User: The target is a DUF2442 domain-containing protein from Bifidobacterium, and the binder is a nanobody.

Target sequence: MIEINGIMYASNPTPEIKVTAARTTGDHILLVTFSTGETRLVDATEWYDSPAFRPLQDEDVFENFEIDHGVLTWENGDVDISPTYLYDHSYEYSTIR

Starting design: QVQLQESGGGLVQPGGSLRLSCAASGFTFSRSEMGWVRQAPGEGREWVSAINPYGDVTYYADSVKGRFTIARDNVKNTLYLLMDSLKSDDTAVYYCARVAAVYAGNKFVFDYWGQGTQVTVSS

The predicted pose of the binder on its target:
């Protein structure tokens, strides 16, 4: 895996997505509320093929997250994830009735 | 097996245009962020552009913003880079790349890339 260090900017007038709330239901699942108003399901096990996210396989690390300026972070900011990436890979969440 | 094949490079005069194409196979293209990375002679790799799975969010390095356009066709599993107003500084090998992760601040991590296509901008 190769990380390319560069600063990108959105080229289109698209609202920047932010994380506004998050909670875990256990088993590496997050329910994440986004600035779109949606709460969506996130399965973090889908990230663990990436070495950068492997520390999150430890349940204590995974559950100890923070939201820093609209960004979901772990390990005092050493691990983070793009809110847009998180949103684009999340699933619709609804309670079966 | 992930396969990425770039095409469309060539020799062009300054101010000219080119369209690069990338044929993708071996993974679910429509669910992956994709990007372009370039490497000039004697330099490290520099990311150029990226696009989300749906094609509605695009990203550009400052050096190419306003001149290059990234696009994707999820039916044909093809990524494009339309390059306008080319400069000598754009001379490089251009690689189609799959994104493995995106960190805060839109930092893209690439895990697969093709063999590249040469773009040469010279008078």
């Amino acid at each position: 895996m190769i990380e390319i260090n560069g600063i990108m900017y959105a080229s289109n007038p698209t609202p920047e997505i932010k994380v506004t709330a998050a909670r875990t239901t256990g088993d590496h699942i997050l329910l994440v509320t986004f600035s779109t108003g949606e709460t969506r399901l996130v399965d973090a096990t889908e990230w663990y093929d990436s070495p950068a996210f492997r520390p999150l396989q430890d349940e204590d690390v995974f559950e100890n997250f923070e939201i820093d300026h609209g960004v979901l972070t772990w390990e005092n900011g050493d691990v983070d994830i793009s809110p847009t990436y998180l949103y684009d890979h999340s699933y619709e969440y609804s309670t079966i009735r | 097996q992930v396969q990425l094949q770039e095409s469309g490079g060539g020799l062009v005069q300054p101010g000219g245009s080119l369209r690069l194409s990338c044929a993708a196979s071996g993974f679910t293209f429509s669910r992956s962020e994709m990007g372009w990375v370039r490497q000039a002679p004697g330099e490290g790799r520099e990311w150029v552009s990226a696009i989300n799975p749906y094609g509605d969010v695009t990203y550009y390095a400052d050096s190419v913003k306003g001149r290059f356009t990234i696009a994707r066709d999820n039916v044909k599993n093809t990524l494009y880079l339309l390059m306008d107003s080319l400069k000598s500084d754009d001379t490089a090998v251009y690689y189609c790349a799959r994104v493995a992760a995106v960190y805060a601040g839109n930092k893209f991590v690439f895990d697969y890339w093709g063999q590249g296509t040469q773009v040469t901008v010279s008078s």

How does this design sit on the target?

Expert: All structures and outcomes here are computed, and none has been tested experimentally. Numbering is sequential along each chain and follows no antibody scheme.

In the nanobody's CDR3 loop, V102 forms a backbone hydrogen bond with target S82, Y103 lies against target E3, A52, F53 and D80, and F108 rests on target M8. E33 in CDR1 and N52 in CDR2 hydrogen bond to H89 and D88, respectively, on a target helix. Framework residues, including W47 and W113, cover the target's largely hydrophobic N-terminal stretch.

User: With that as the running best, what does Y103W do?

Expert: This candidate is expected to be a much weaker binder. Tyrosine fits against target A52, F53 and D80, but with tryptophan the nanobody has no reliable placement. The larger ring may be too bulky for that space.

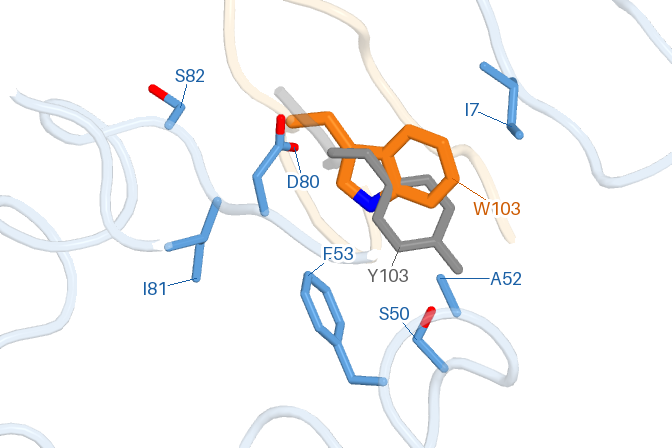
Y103W near target A52, F53 and D80, with the old side chain in gray, the new one in orange and target residues in blue. Only one of the repeated predictions is pictured each time, with dashes for its possible hydrogen bonds; only those that persist from model to model count as bonds in the text.

User: What about Y59F/F108L?

Expert: Predicted affinity is far lower. Binder Y59 in CDR2 and F108 in CDR3 both touch target M8, and the candidate has no dependable pose. One mutation removes a hydroxyl and the other an aromatic ring, so either or both could be responsible.

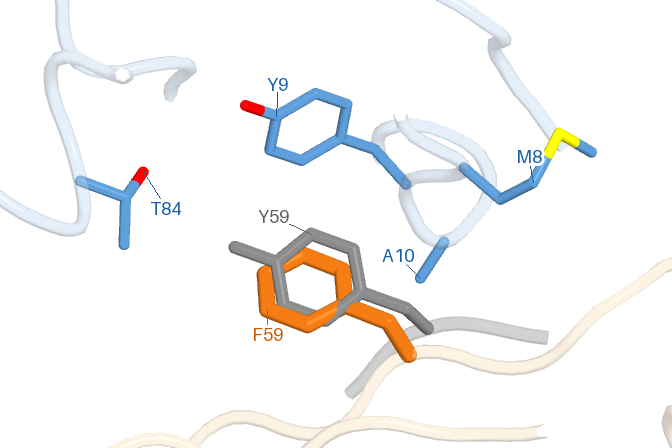
Y59F beside target M8, Y9, A10 and T84.

User: How does N52R fare?

Expert: It is predicted to be very damaging. The binder's asparagine hydrogen bonds to target D88, while the arginine version finds no convincing fit. Arginine can pair with aspartate, but it may be too long to do so from here.

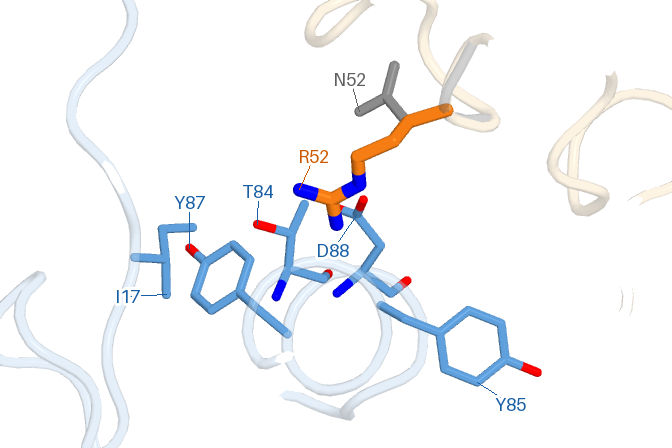
N52R overlaid on the earlier pose, near target T84, Y85 and D88.

User: And Y103I?

Expert: It is predicted to bind far more weakly. The ring lying against target A52 and F53 is gone, and no clear binding mode emerges. A shorter, branched side chain probably cannot cover the same surface, despite being hydrophobic.

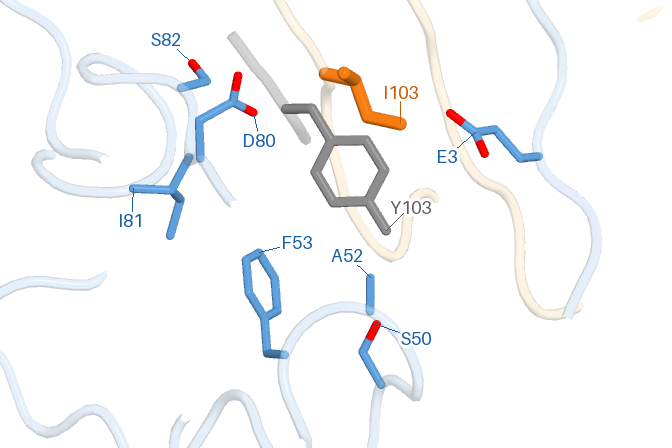
Y103I superimposed on the earlier pose, with target A52, F53 and D80.

User: What happens with Y54G/T58M?

Expert: The pair is predicted to be tolerated, with essentially no change, and is not carried forward. In CDR2, Y54 leans on target D88 and T58 grazes target A10 and N12. Neither replacement keeps a steady contact, which suggests that these side chains contribute little in this design.

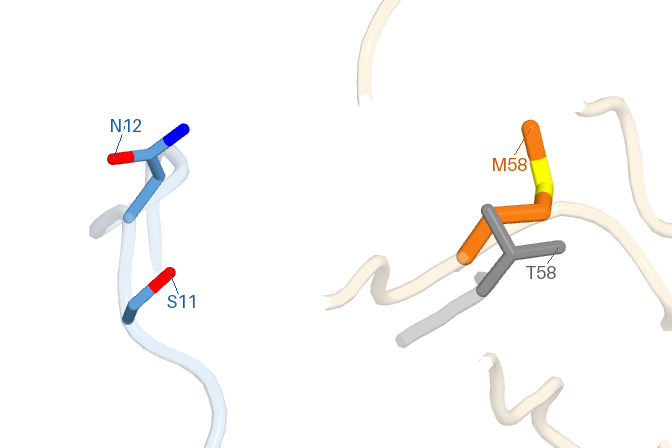
T58M next to target S11 and N12.

User: What about V102T/F108L?

Expert: The combination is computed to be strongly unfavorable. Binder V102 sits against target S82 and Y85, and F108 against target M8, but the candidate cannot be placed with confidence. Threonine adds polarity at a packing position, while leucine removes a ring. Both candidates containing F108L fare badly, although neither isolates its effect.

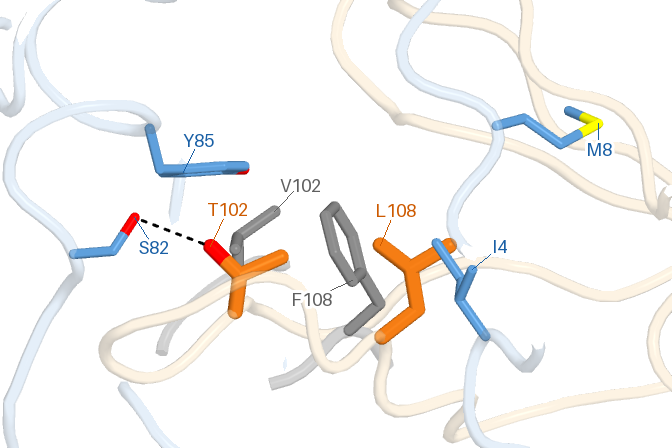
V102T/F108L with target I4, M8, S82 and Y85.

User: What does E33I do?

Expert: Predicted affinity is much lower. Binder E33 contacts target Y85 and hydrogen bonds to H89, and with isoleucine the pose becomes uncertain. Losing that polar interaction plausibly outweighs any relief from the repulsion between E33 and target D88.

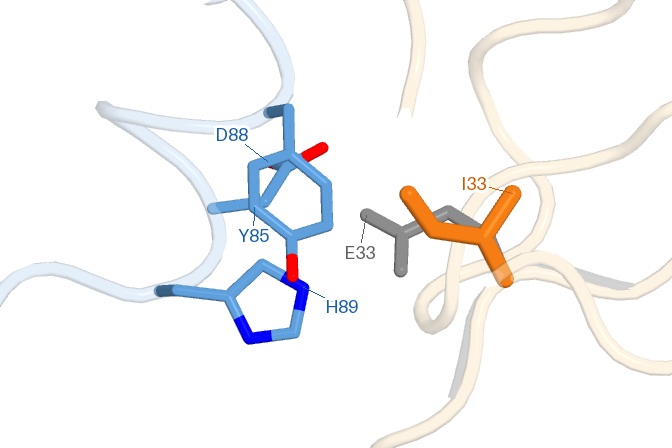
E33I laid over the earlier pose, beside target Y85, D88 and H89.

User: And Y103N?

Expert: This is expected to be a far weaker binder. Tyrosine lies against target A52 and F53, but with asparagine no trustworthy arrangement appears. Asparagine can form hydrogen bonds, but probably lacks the reach and flat surface that suit this site.

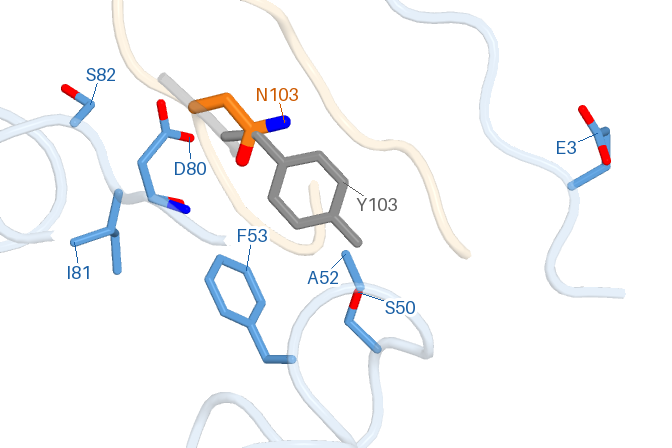
Y103N among target E3, A52, F53 and D80.

User: How does V57R compare?

Expert: It is predicted to bind more tightly and becomes the running best. Valine at this CDR2 position only brushes target T14, whereas arginine lies against target T84 and forms a salt bridge with D88. Binder Y54 also gains a hydrogen bond to that aspartate's backbone. Both length and positive charge may help in reaching the helix.

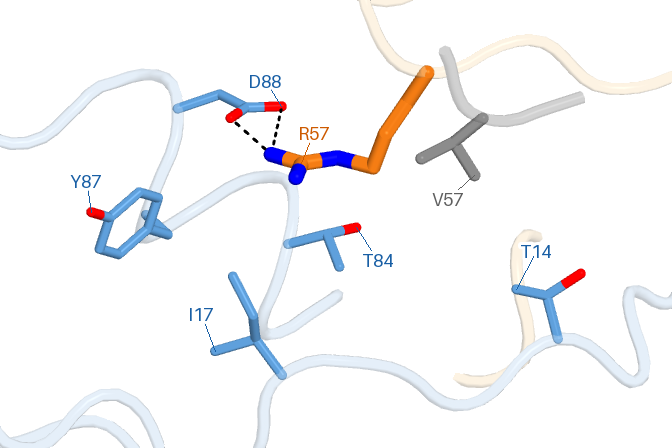
V57R with target T14, T84 and D88.

User: What about V102F?

Expert: It is computed to be unfavorable, so valine stays. Phenylalanine keeps the backbone hydrogen bond to target S82 and the packing on S82 and Y85. Binder Y60 and N106 even gain contacts with target N12 and T14, respectively, so the contacts do not explain the decline.

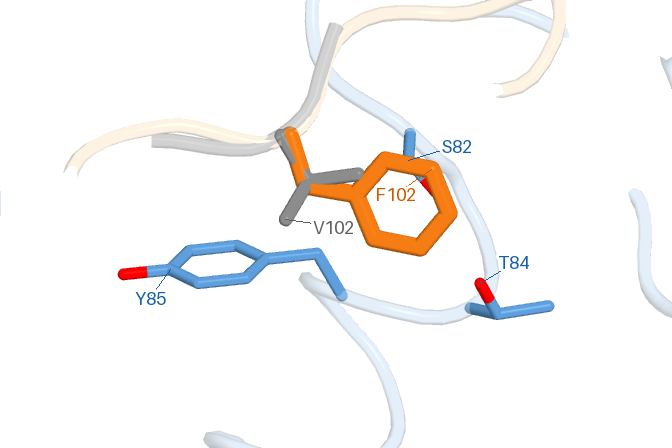
V102F against target S82, T84 and Y85.

User: What happens with V109E?

Expert: Predicted affinity is much higher, and V109E joins V57R in the running best. Before the mutation, this CDR3 valine rests on target I7, while glutamate only skims target M1 and S50. The pose shifts: framework R45 gains packing on target I2 and backbone hydrogen bonding with N5, and binder F110 leaves target M8. The benefit may come from this repositioning, since the glutamate itself touches so little.

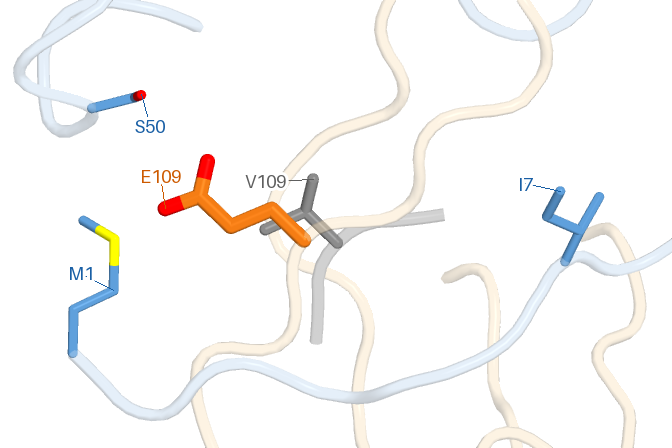
V109E near target M1, I7 and S50.

User: And E33G/Y103L?

Expert: Together they are predicted to be severely damaging. In the running best, E33 hydrogen bonds to target H89, while Y103 hydrogen bonds to target S50 and lies on A52 and F53. Neither replacement can make those bonds, and no credible pose remains. The two effects cannot be separated.

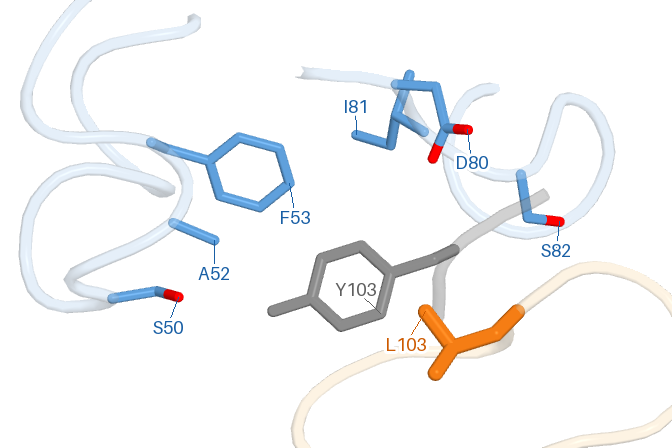
Y103L mapped onto the earlier pose, with target S50, A52 and F53.

User: How does R31K fare?

Expert: It is expected to be a weaker binder. R31 in CDR1 forms a salt bridge with target E46 and both packs against and hydrogen bonds to Y91, whereas lysine hardly reaches target H89. The nanobody shifts, losing V37's contact with target I4 and R45's backbone bonding to target N5. Since the charge is unchanged, arginine's broad guanidinium group seems to matter.

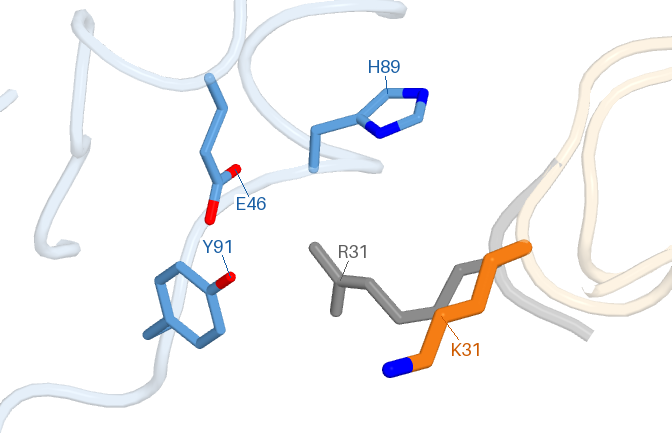
R31K with target E46, H89 and Y91.

User: What does Y103K do?

Expert: Predicted affinity is lower. Lysine trades tyrosine's contacts with target S50, A52 and F53 for packing and a salt bridge with D80, and binder W47 loses touch with target G6. The new charge pair apparently does not make up for the tyrosine.

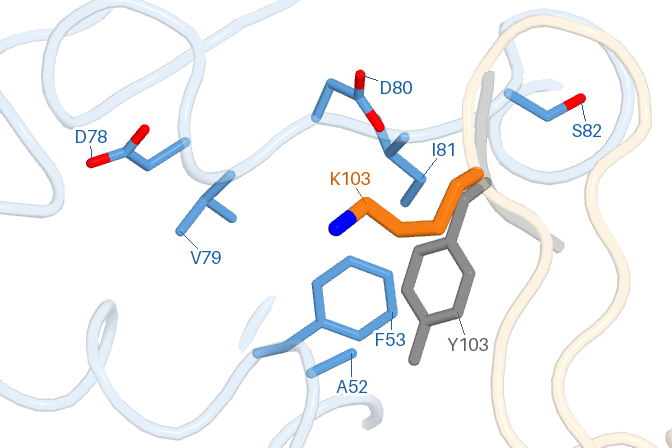
Y103K beside target A52, F53 and D80.

User: What about R57E/Y59L?

Expert: This candidate is predicted to bind much more weakly. In the running best, R57 rests on target T84 and Y59 spans target M8, Y9 and A10; the candidate has no well-defined placement. A negative charge near target D88 could be costly, as could losing the ring, but neither is tested alone.

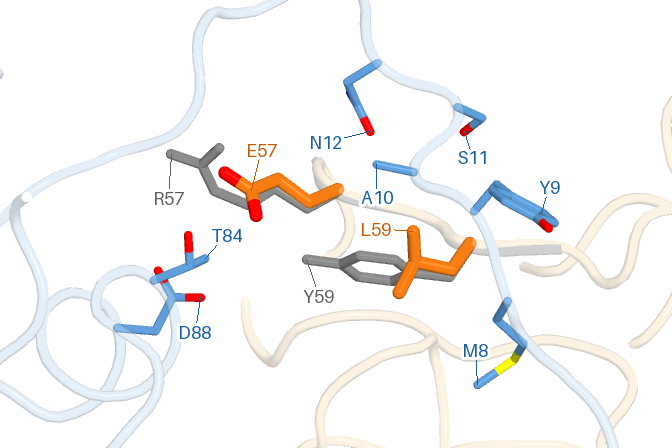
R57E/Y59L overlaid on the earlier pose, with target M8, Y9, T84 and D88.

User: How does F108V compare?

Expert: It is predicted to be damaging, and phenylalanine stays. The ring lies against target M8, whereas valine meets that residue through a hydrogen bond between backbones. The pose moves, and binder V37 loses target I4, while binder R45 loses target I2 and N5. The smaller side chain may leave too little packing to hold the nanobody in position.

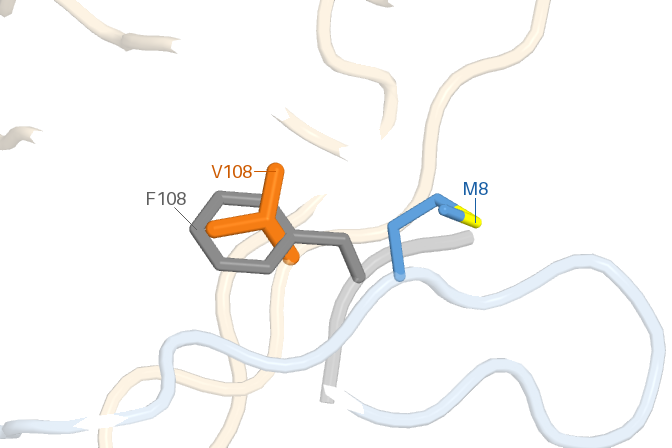
F108V next to target M8.

User: And E109D/F110I?

Expert: The pair is computed to be favorable and enters the running best. Binder E109 faintly touches target M1 and S50, whereas aspartate has no lasting contact, and I110 packs on target I4 as phenylalanine does. Binder R45 gains contact with target I4, while W47 loses target G6. Packing around I4 may improve, but neither mutation can take the credit alone.

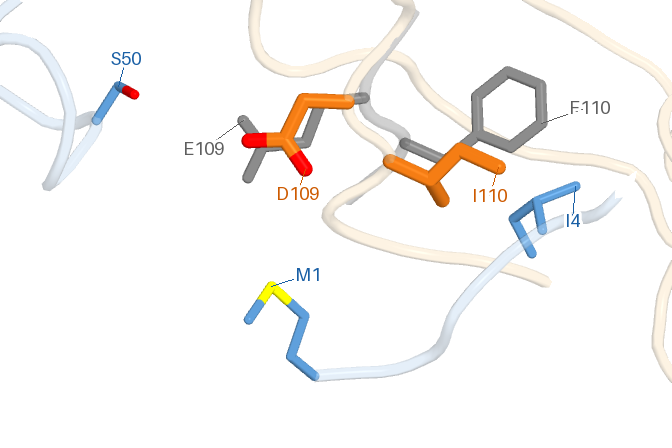
E109D/F110I with target M1, I4 and S50.

User: Which design is best overall?

Expert: It is the starting design with V57R/V109D/F110I. It is expected to be a much stronger binder than the start, and its interface is modelled with confidence.

Final design: QVQLQESGGGLVQPGGSLRLSCAASGFTFSRSEMGWVRQAPGEGREWVSAINPYGDRTYYADSVKGRFTIARDNVKNTLYLLMDSLKSDDTAVYYCARVAAVYAGNKFDIDYWGQGTQVTVSS

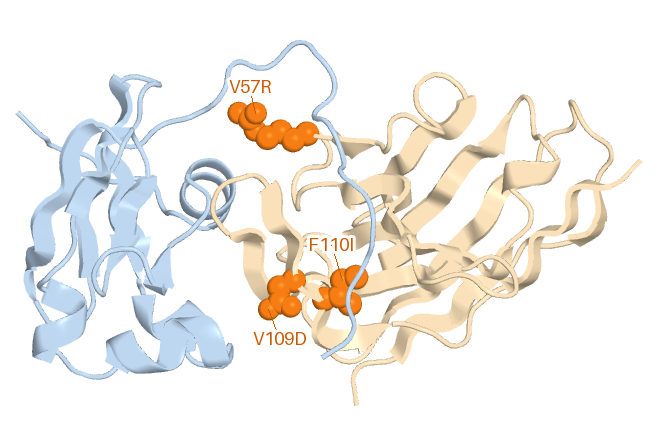
The whole final complex, with the target in pale blue, the binder in pale orange and the side chains that differ from the start as orange spheres.

User: What does this target want from a binder?

Expert: The predictions favor hydrophobic cover for the target's N-terminal stretch, with binder V37, W47, I110 and W113 around target I4, and the rings of binder Y59 and F108 on target M8. In CDR3, they prefer valine at 102 against target S82 and Y85, tyrosine at 103 against target A52 and F53, and an acidic residue at 109, even though it makes little direct contact.

Elsewhere they favor specific polar side chains: binder R31 for target E46 and Y91, E33 for target H89, and N52 for target D88. Arginine suits binder position 57, where it reaches target T84, although its salt bridge with D88 does not persist in the final design.

They disfavor every replacement tried at binder position 103, along with lysine at 31, isoleucine at 33, arginine at 52, phenylalanine at 102 and valine at 108. Changes at 59 and glutamate at 57 also look risky, though that evidence comes only from paired mutations.